The target is a type 1 glutamine amidotransferase-like domain-containing protein from Actinobacillus equuli.

Target sequence: MQLFLCSYFAGIVDIFKDQMQPKMNGKKVLFIPTAAKVEKYDGYVDEAQIAFEKLGLQVQILDISEASEDDIKREMGKAAILYVSGGNTFYLLSELKKKNLLPFIRSCIDLGMVYVGESAGAIIASQDVSYISIMDDVVFGDKLGDFSALDIVEFNVLPHYGEFPFKEATQEILDIYGKVLNLIPINNAEAIVVNNGSYKILE

Starting binder: MREKEILEKIKRALQYLLQQLEVLERFAKRKLQKYELAARSGSSGSDFEVVIIILKIILEVFAELSEIIEAAIEKVQEELDSM

This is the structural model for those sequences.
Amino acid sequence: MQLFLCSYFAGIVDIFKDQMQPKMNGKKVLFIPTAAKVEKYDGYVDEAQIAFEKLGLQVQILDISEASEDDIKREMGKAAILYVSGGNTFYLLSELKKKNLLPFIRSCIDLGMVYVGESAGAIIASQDVSYISIMDDVVFGDKLGDFSALDIVEFNVLPHYGEFPFKEATQEILDIYGKVLNLIPINNAEAIVVNNGSYKILE
Amino acid sequence: MREKEILEKIKRALQYLLQQLEVLERFAKRKLQKYELAARSGSSGSDFEVVIIILKIILEVFAELSEIIEAAIEKVQEELDSM
């Protein structure tokens, strides 16, 4: 199992390059921008795409909200890397559950697909995402029955820690949930790298 | 060609500003709710009342700025659509 969890992928691309196998050239990234679809600004998605292309990776963009479950699963089964963008965590989770993708993504990761999660994409790696409601608007996940997520790590990522405009919101999340959750705060220059059940925070 | 690139960059900057205002608005609304609840508990009402007034004014300013920025984005998009 190999996971790469960050706040801002374009800011940590050198960490990704150094931690990944050097022969990534020509491999496919299935690039999921769905979380950003309900956001007013999505420049970080374009930056992430450019970053993968500069590494010699083949980017295939696939919007979960528009593609069929069968097409998504077929393309995920071929991908070396699954990238999930930042945006609204609750919208992302809602669209993934609508297409029954959580168990399938776990299976692909268990079989060797690399998971790269940015912001919302990092948050959903945890068991439950309710802790992020101070930062992300829950209205975009109003059809969710619960906030259970990928559950591929035993911690909760707290992205954008100390970063404008989330400085106060991320501190409040840490103050409220830090005693009951294993929160790992990361800023825009840090990444959590998971290898086979252990993790490191790199910058 | 350069005009289109400049208009796209202006649109991106306006969208960024709008997104930042929406995040700040959400946080201000949470603070307002907290102060309104604390004021009902009665422990220091005049101090809480001043903060409540300030937060309401800030939220009105955020709403007005958001409308201006949204209108600007629409105008930029109309120009882009005509090219």

All structures and binding effects described here are computed predictions, not laboratory measurements.

## Variant 1: Q19M+E22D

In the binder's first helix, Q19 hydrogen-bonds to target E39 and the K40 backbone and rests against Y41, while E22 lies against target K40. Predicted affinity rises, making this the working design. M19 gives up the hydrogen bonds but keeps Y41, and D22 adds a salt bridge to K40. Either a nonpolar partner for the ring or a better-placed charge could explain the gain.

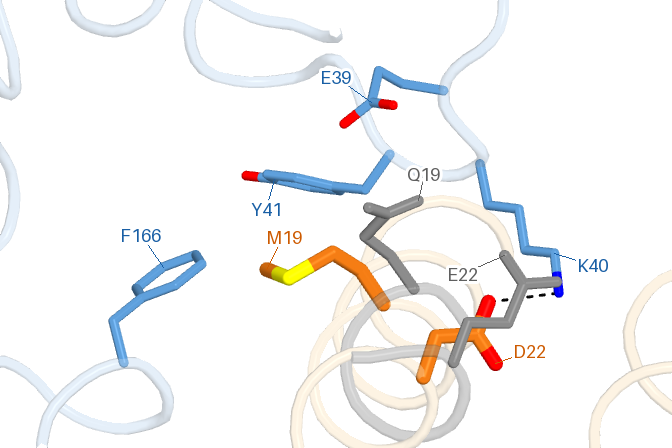
Q19M+E22D, with old side chains gray, new ones orange, and target E39, K40, Y41 and F166 blue. Only one of the repeated predictions is pictured each time, with dashes for its possible hydrogen bonds; the description keeps to bonds found in a majority of the models.

## Variant 2: R12A+D22Y

Binder R12, earlier in that helix, forms salt bridges with target D42 and D46, and D22 pairs with target K40. The combination is computed to be strongly unfavorable and is dropped. No reliable binding pose emerges, so contacts cannot explain why, though putting a bulky neutral ring beside K40 is a plausible cost.

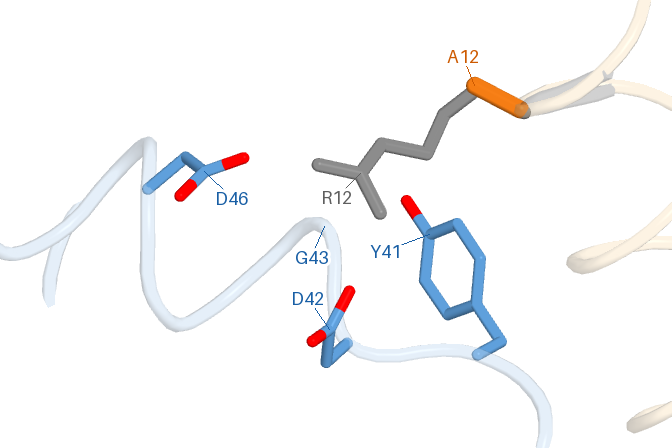
R12A laid onto the earlier design's pose, near target Y41, D42, G43 and D46.

## Variant 3: R26N

Binder R26 hydrogen-bonds to the target backbone at S133 and D136 and forms a salt bridge with D137. The mutation is predicted to be harmless, but brings no gain and is not kept. N26 has no lasting contact, and binder F27 loses target A169. The contacts do not explain why this costs so little.

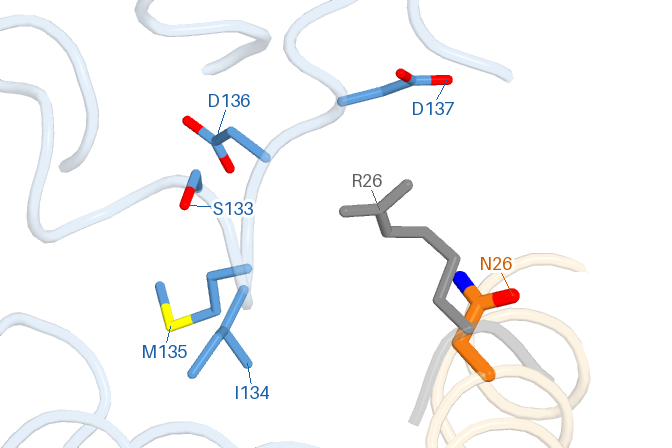
R26N beside target S133, I134, M135, D136 and D137.

## Variant 4: R12L+L24F

Binder R12 pairs with target D42 and D46, while L24 sits against the target loop residues F164 and P165. Together the mutations are predicted to be helpful, and both are kept.

L12 only grazes target Y41, D42 and G43, so the old salt bridges appear dispensable. F24 retains F164 and P165, whose rings may suit an aromatic partner. Binder M19 also gains target F166, and R26 gains a hydrogen bond to the target's I134 backbone. Neither mutation can be credited alone.

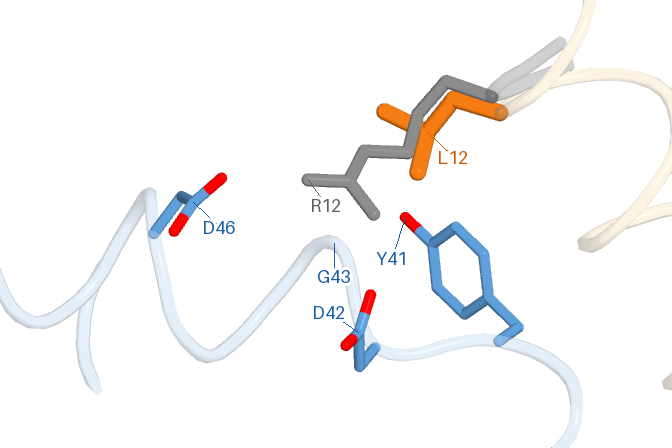
R12L with target Y41, D42, G43 and D46.

## Variant 5: D22E+V23L

Midway along the first helix, binder D22 pairs with target K40, and V23 nestles against target P165 and F166. Predicted affinity falls sharply, so the working design stands. There is no trustworthy pose to inspect. Since the starting binder accommodates E22, crowding by the larger leucine is the likelier cause.

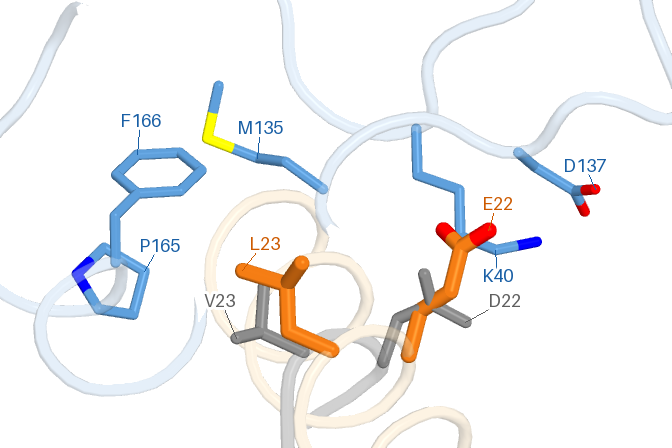
D22E+V23L with target K40, M135, D137, P165 and F166.

## Variant 6: L18M+M19Y

Binder L18 leans on target K40, and M19 spans target Y41, P165 and F166. This pair is predicted to be very harmful and is discarded. The binder cannot be placed with confidence. A rigid tyrosine may not fit where flexible methionine does, although L18M could contribute.

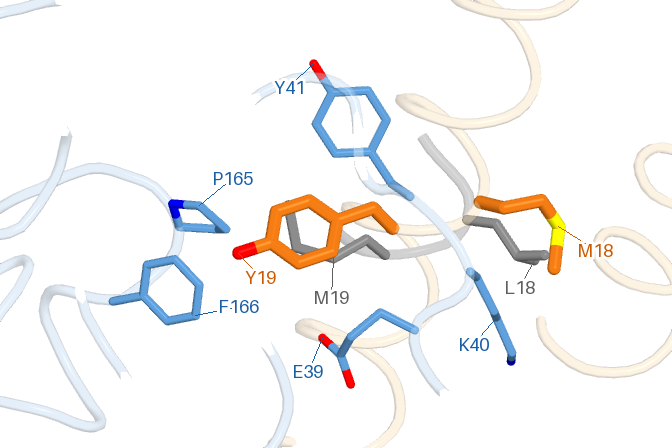
L18M+M19Y near target E39, K40, Y41, P165 and F166.

## Variant 7: F24Q+R26N

Binder F24 covers target F164 and P165, while R26 engages the target's S133 and I134 backbone and D137. Predicted affinity falls, and neither mutation is kept. Q24 merely brushes target F164, P165 and E168, N26 has no stable partner, and binder M19 loses target F166. R26N alone is neutral in an earlier background, which points toward lost nonpolar packing at position 24.

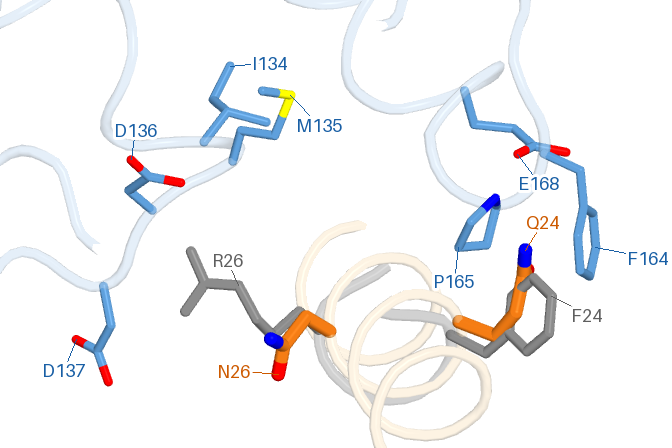
F24Q+R26N with target I134, M135, D136, D137, F164, P165 and E168.

## Variant 8: V23M+R26K

Binder V23 touches target P165 and F166, and R26 combines backbone hydrogen bonds with a salt bridge to target D137. The variant is computed to be highly unfavorable and is set aside.

M23 keeps valine's partners and adds target M135, and binder Q15 gains target K40. K26 keeps only the salt bridge. Because losing the arginine costs little in variant 3, I suspect the longer residue at 23 disturbs a close fit despite its added contact.

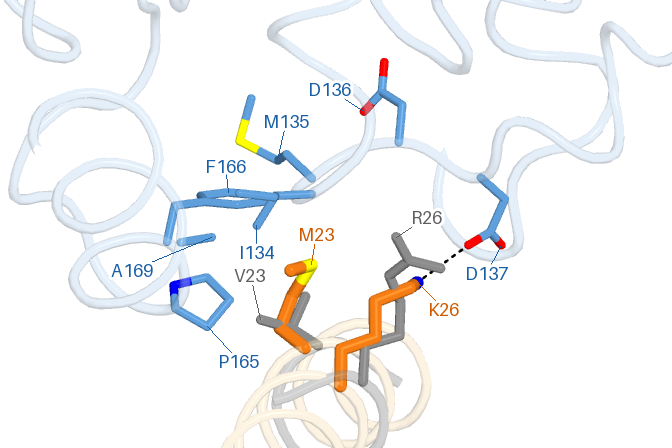
V23M+R26K among target I134, M135, D136, D137, P165, F166 and A169.

## Variant 9: Q15M+F24W

Binder Q15 rests on target Y41, and F24 on target F164 and P165. The pair is predicted to be harmful and is not adopted. M15 moves from Y41 to target K40, W24 retains only F164, and binder M19 loses target F166. Tryptophan may be too large to sit across this loop, but the shift at 15 could also matter.

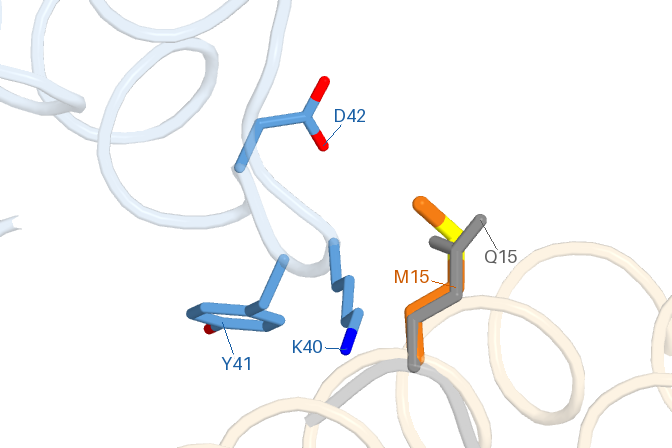
Q15M beside target K40, Y41 and D42.

## Variant 10: F27N

Binder F27, in the first helix, lies against E168 on a target helix. Predicted affinity rises, and N27 joins the working design. It touches the same glutamate, so no new contact explains the gain. A small polar amide probably suits this acidic surface better than a hydrophobic ring.

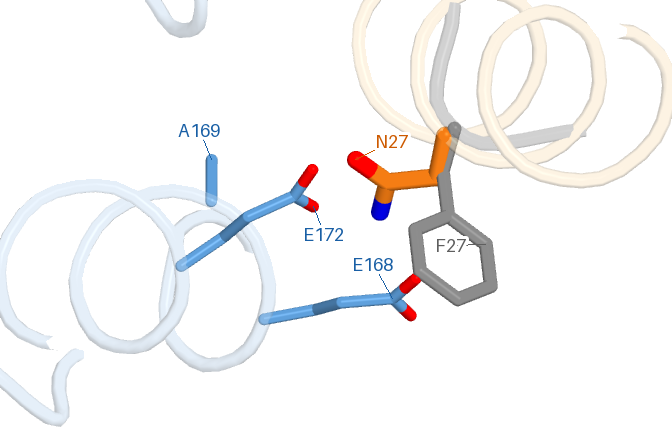
F27N facing target E168, A169 and E172.

## Variant 11: Q20V+S44D+S66T

Binder Q20 contacts target F164 and P165. S44, in the binder's loop, and S66, in its second helix, have no persistent target contact. The set is computed to be favorable and carries forward. V20 keeps the same partners, while D44 and T66 remain unengaged. Valine plausibly matches those nonpolar rings better, though its effect is not isolated.

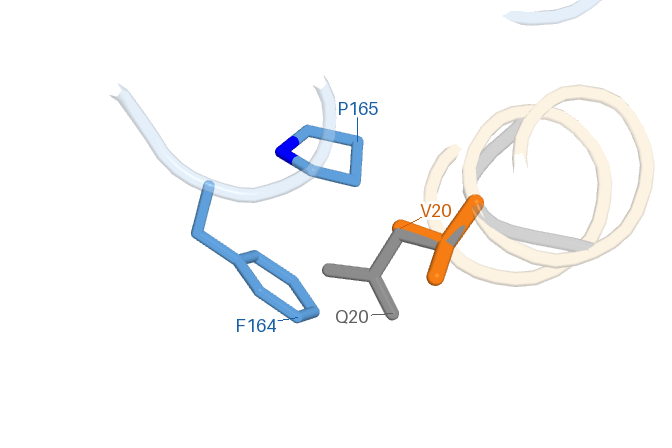
Q20V against target F164 and P165.

## Variant 12: A13G+K34R

In the working design, neither of the first-helix residues A13 and K34 steadily touches the target. Predicted affinity is essentially unchanged, and the mutations are left out. R34 forms a salt bridge with target E172, but binder K31 loses its bridge to target E168, so the effects may cancel.

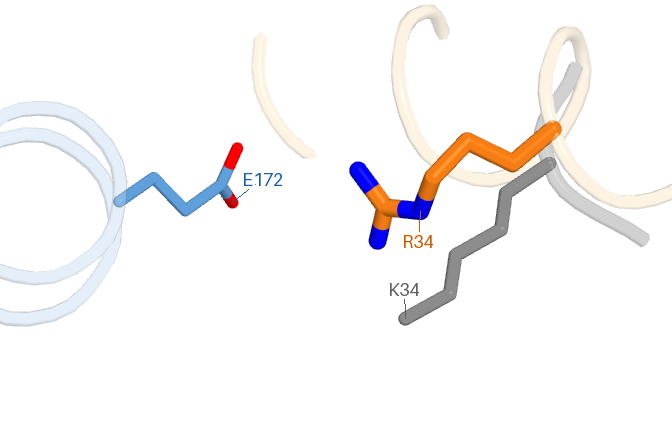
K34R near target E172.

## Variant 13: K31R+L37D+A72M

Binder K31 pairs with target E168, whereas L37 in the first helix and A72 in the second have no regular target partner. The changes are predicted to be harmless but no improvement, and are not kept. None of the new residues holds a target contact, suggesting that the K31 bridge contributes little.

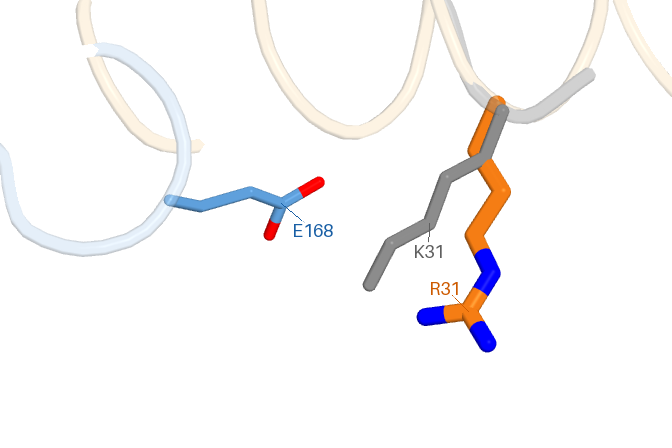
K31R near target E168.

## Variant 14: E49P+I69V

Binder E49 and I69 lie in the second helix without sustained target contacts. Predicted affinity stays about level, and the working design is retained. P49 and V69 also stay off the interface. Proline often disrupts helices, but may be tolerated this close to the preceding loop.

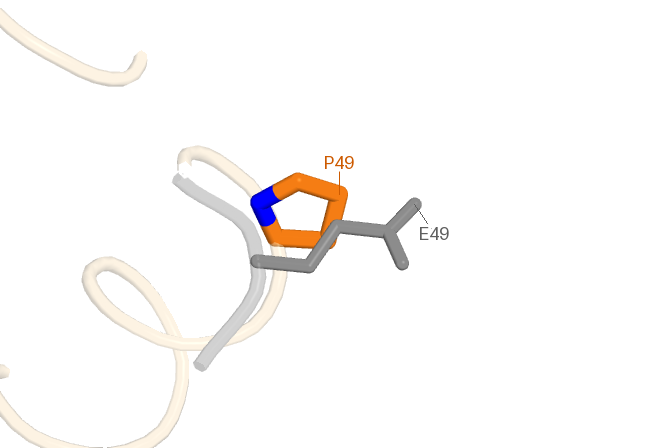
E49P, with no target residue close enough to draw.

## Variant 15: V20M+R26F

Binder V20 sits on target F164 and P165, while R26 hydrogen-bonds to the target's S133 and I134 backbone and touches D137. Predicted affinity falls, and the pair is dropped.

M20 keeps only F164, and F26 lies against target M135, D136 and D137 without hydrogen bonds. Binder L12 and M19 lose target G43 and F166, respectively. A looser fit at 20 or a nonpolar ring beside aspartates could be responsible.

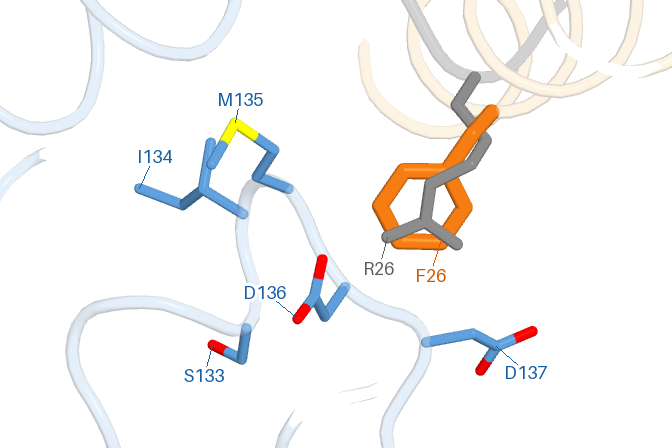
R26F with target S133, I134, M135, D136 and D137.

## The resulting design

The best design is variant 11, carrying R12L+Q19M+Q20V+E22D+L24F+F27N+S44D+S66T. Its predicted binding is far better than the starting binder's, and its interface is modelled with confidence.

Final sequence: MREKEILEKIKLALQYLLMVLDVFERNAKRKLQKYELAARSGSDGSDFEVVIIILKIILEVFAELTEIIEAAIEKVQEELDSM

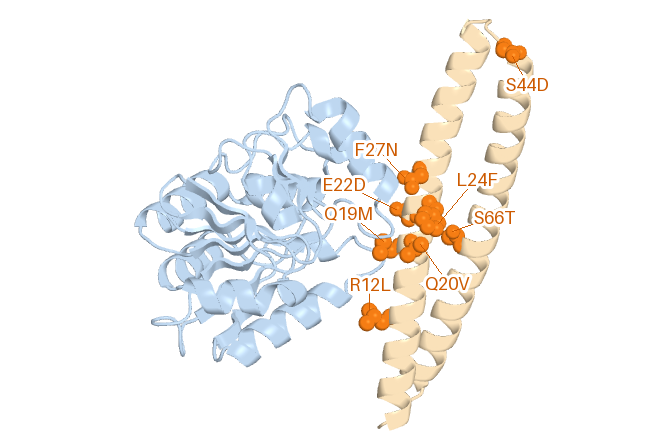
The final complex, with the target pale blue, the binder pale orange, and side chains that differ from the start as orange spheres.

## What this target wants

The predictions favor a helix with a closely fitted nonpolar face. Binder M19 links target Y41 to P165 and F166, compact V20 and V23 sit against the F164 to F166 loop, and F24 covers F164 and P165. Binder L12, Q15 and Y16 gather around target Y41, and L18 meets K40.

Around that face, the favored side chains are polar: acidic D22 for target K40 and a small amide at 27 for target E168. Binder R26 reaches the target's S133 and I134 backbone, while R30 and K31 pair with target E172 and E168. R26 and K31 can each be replaced at little predicted cost, and R30 is untested.

The predictions argue against enlarging binder V20 or especially V23, against tyrosine at 19 or 22, against glutamine or tryptophan at 24, and against phenylalanine at 26. Each of these warnings comes from paired mutations, so the blame on any one position remains an inference.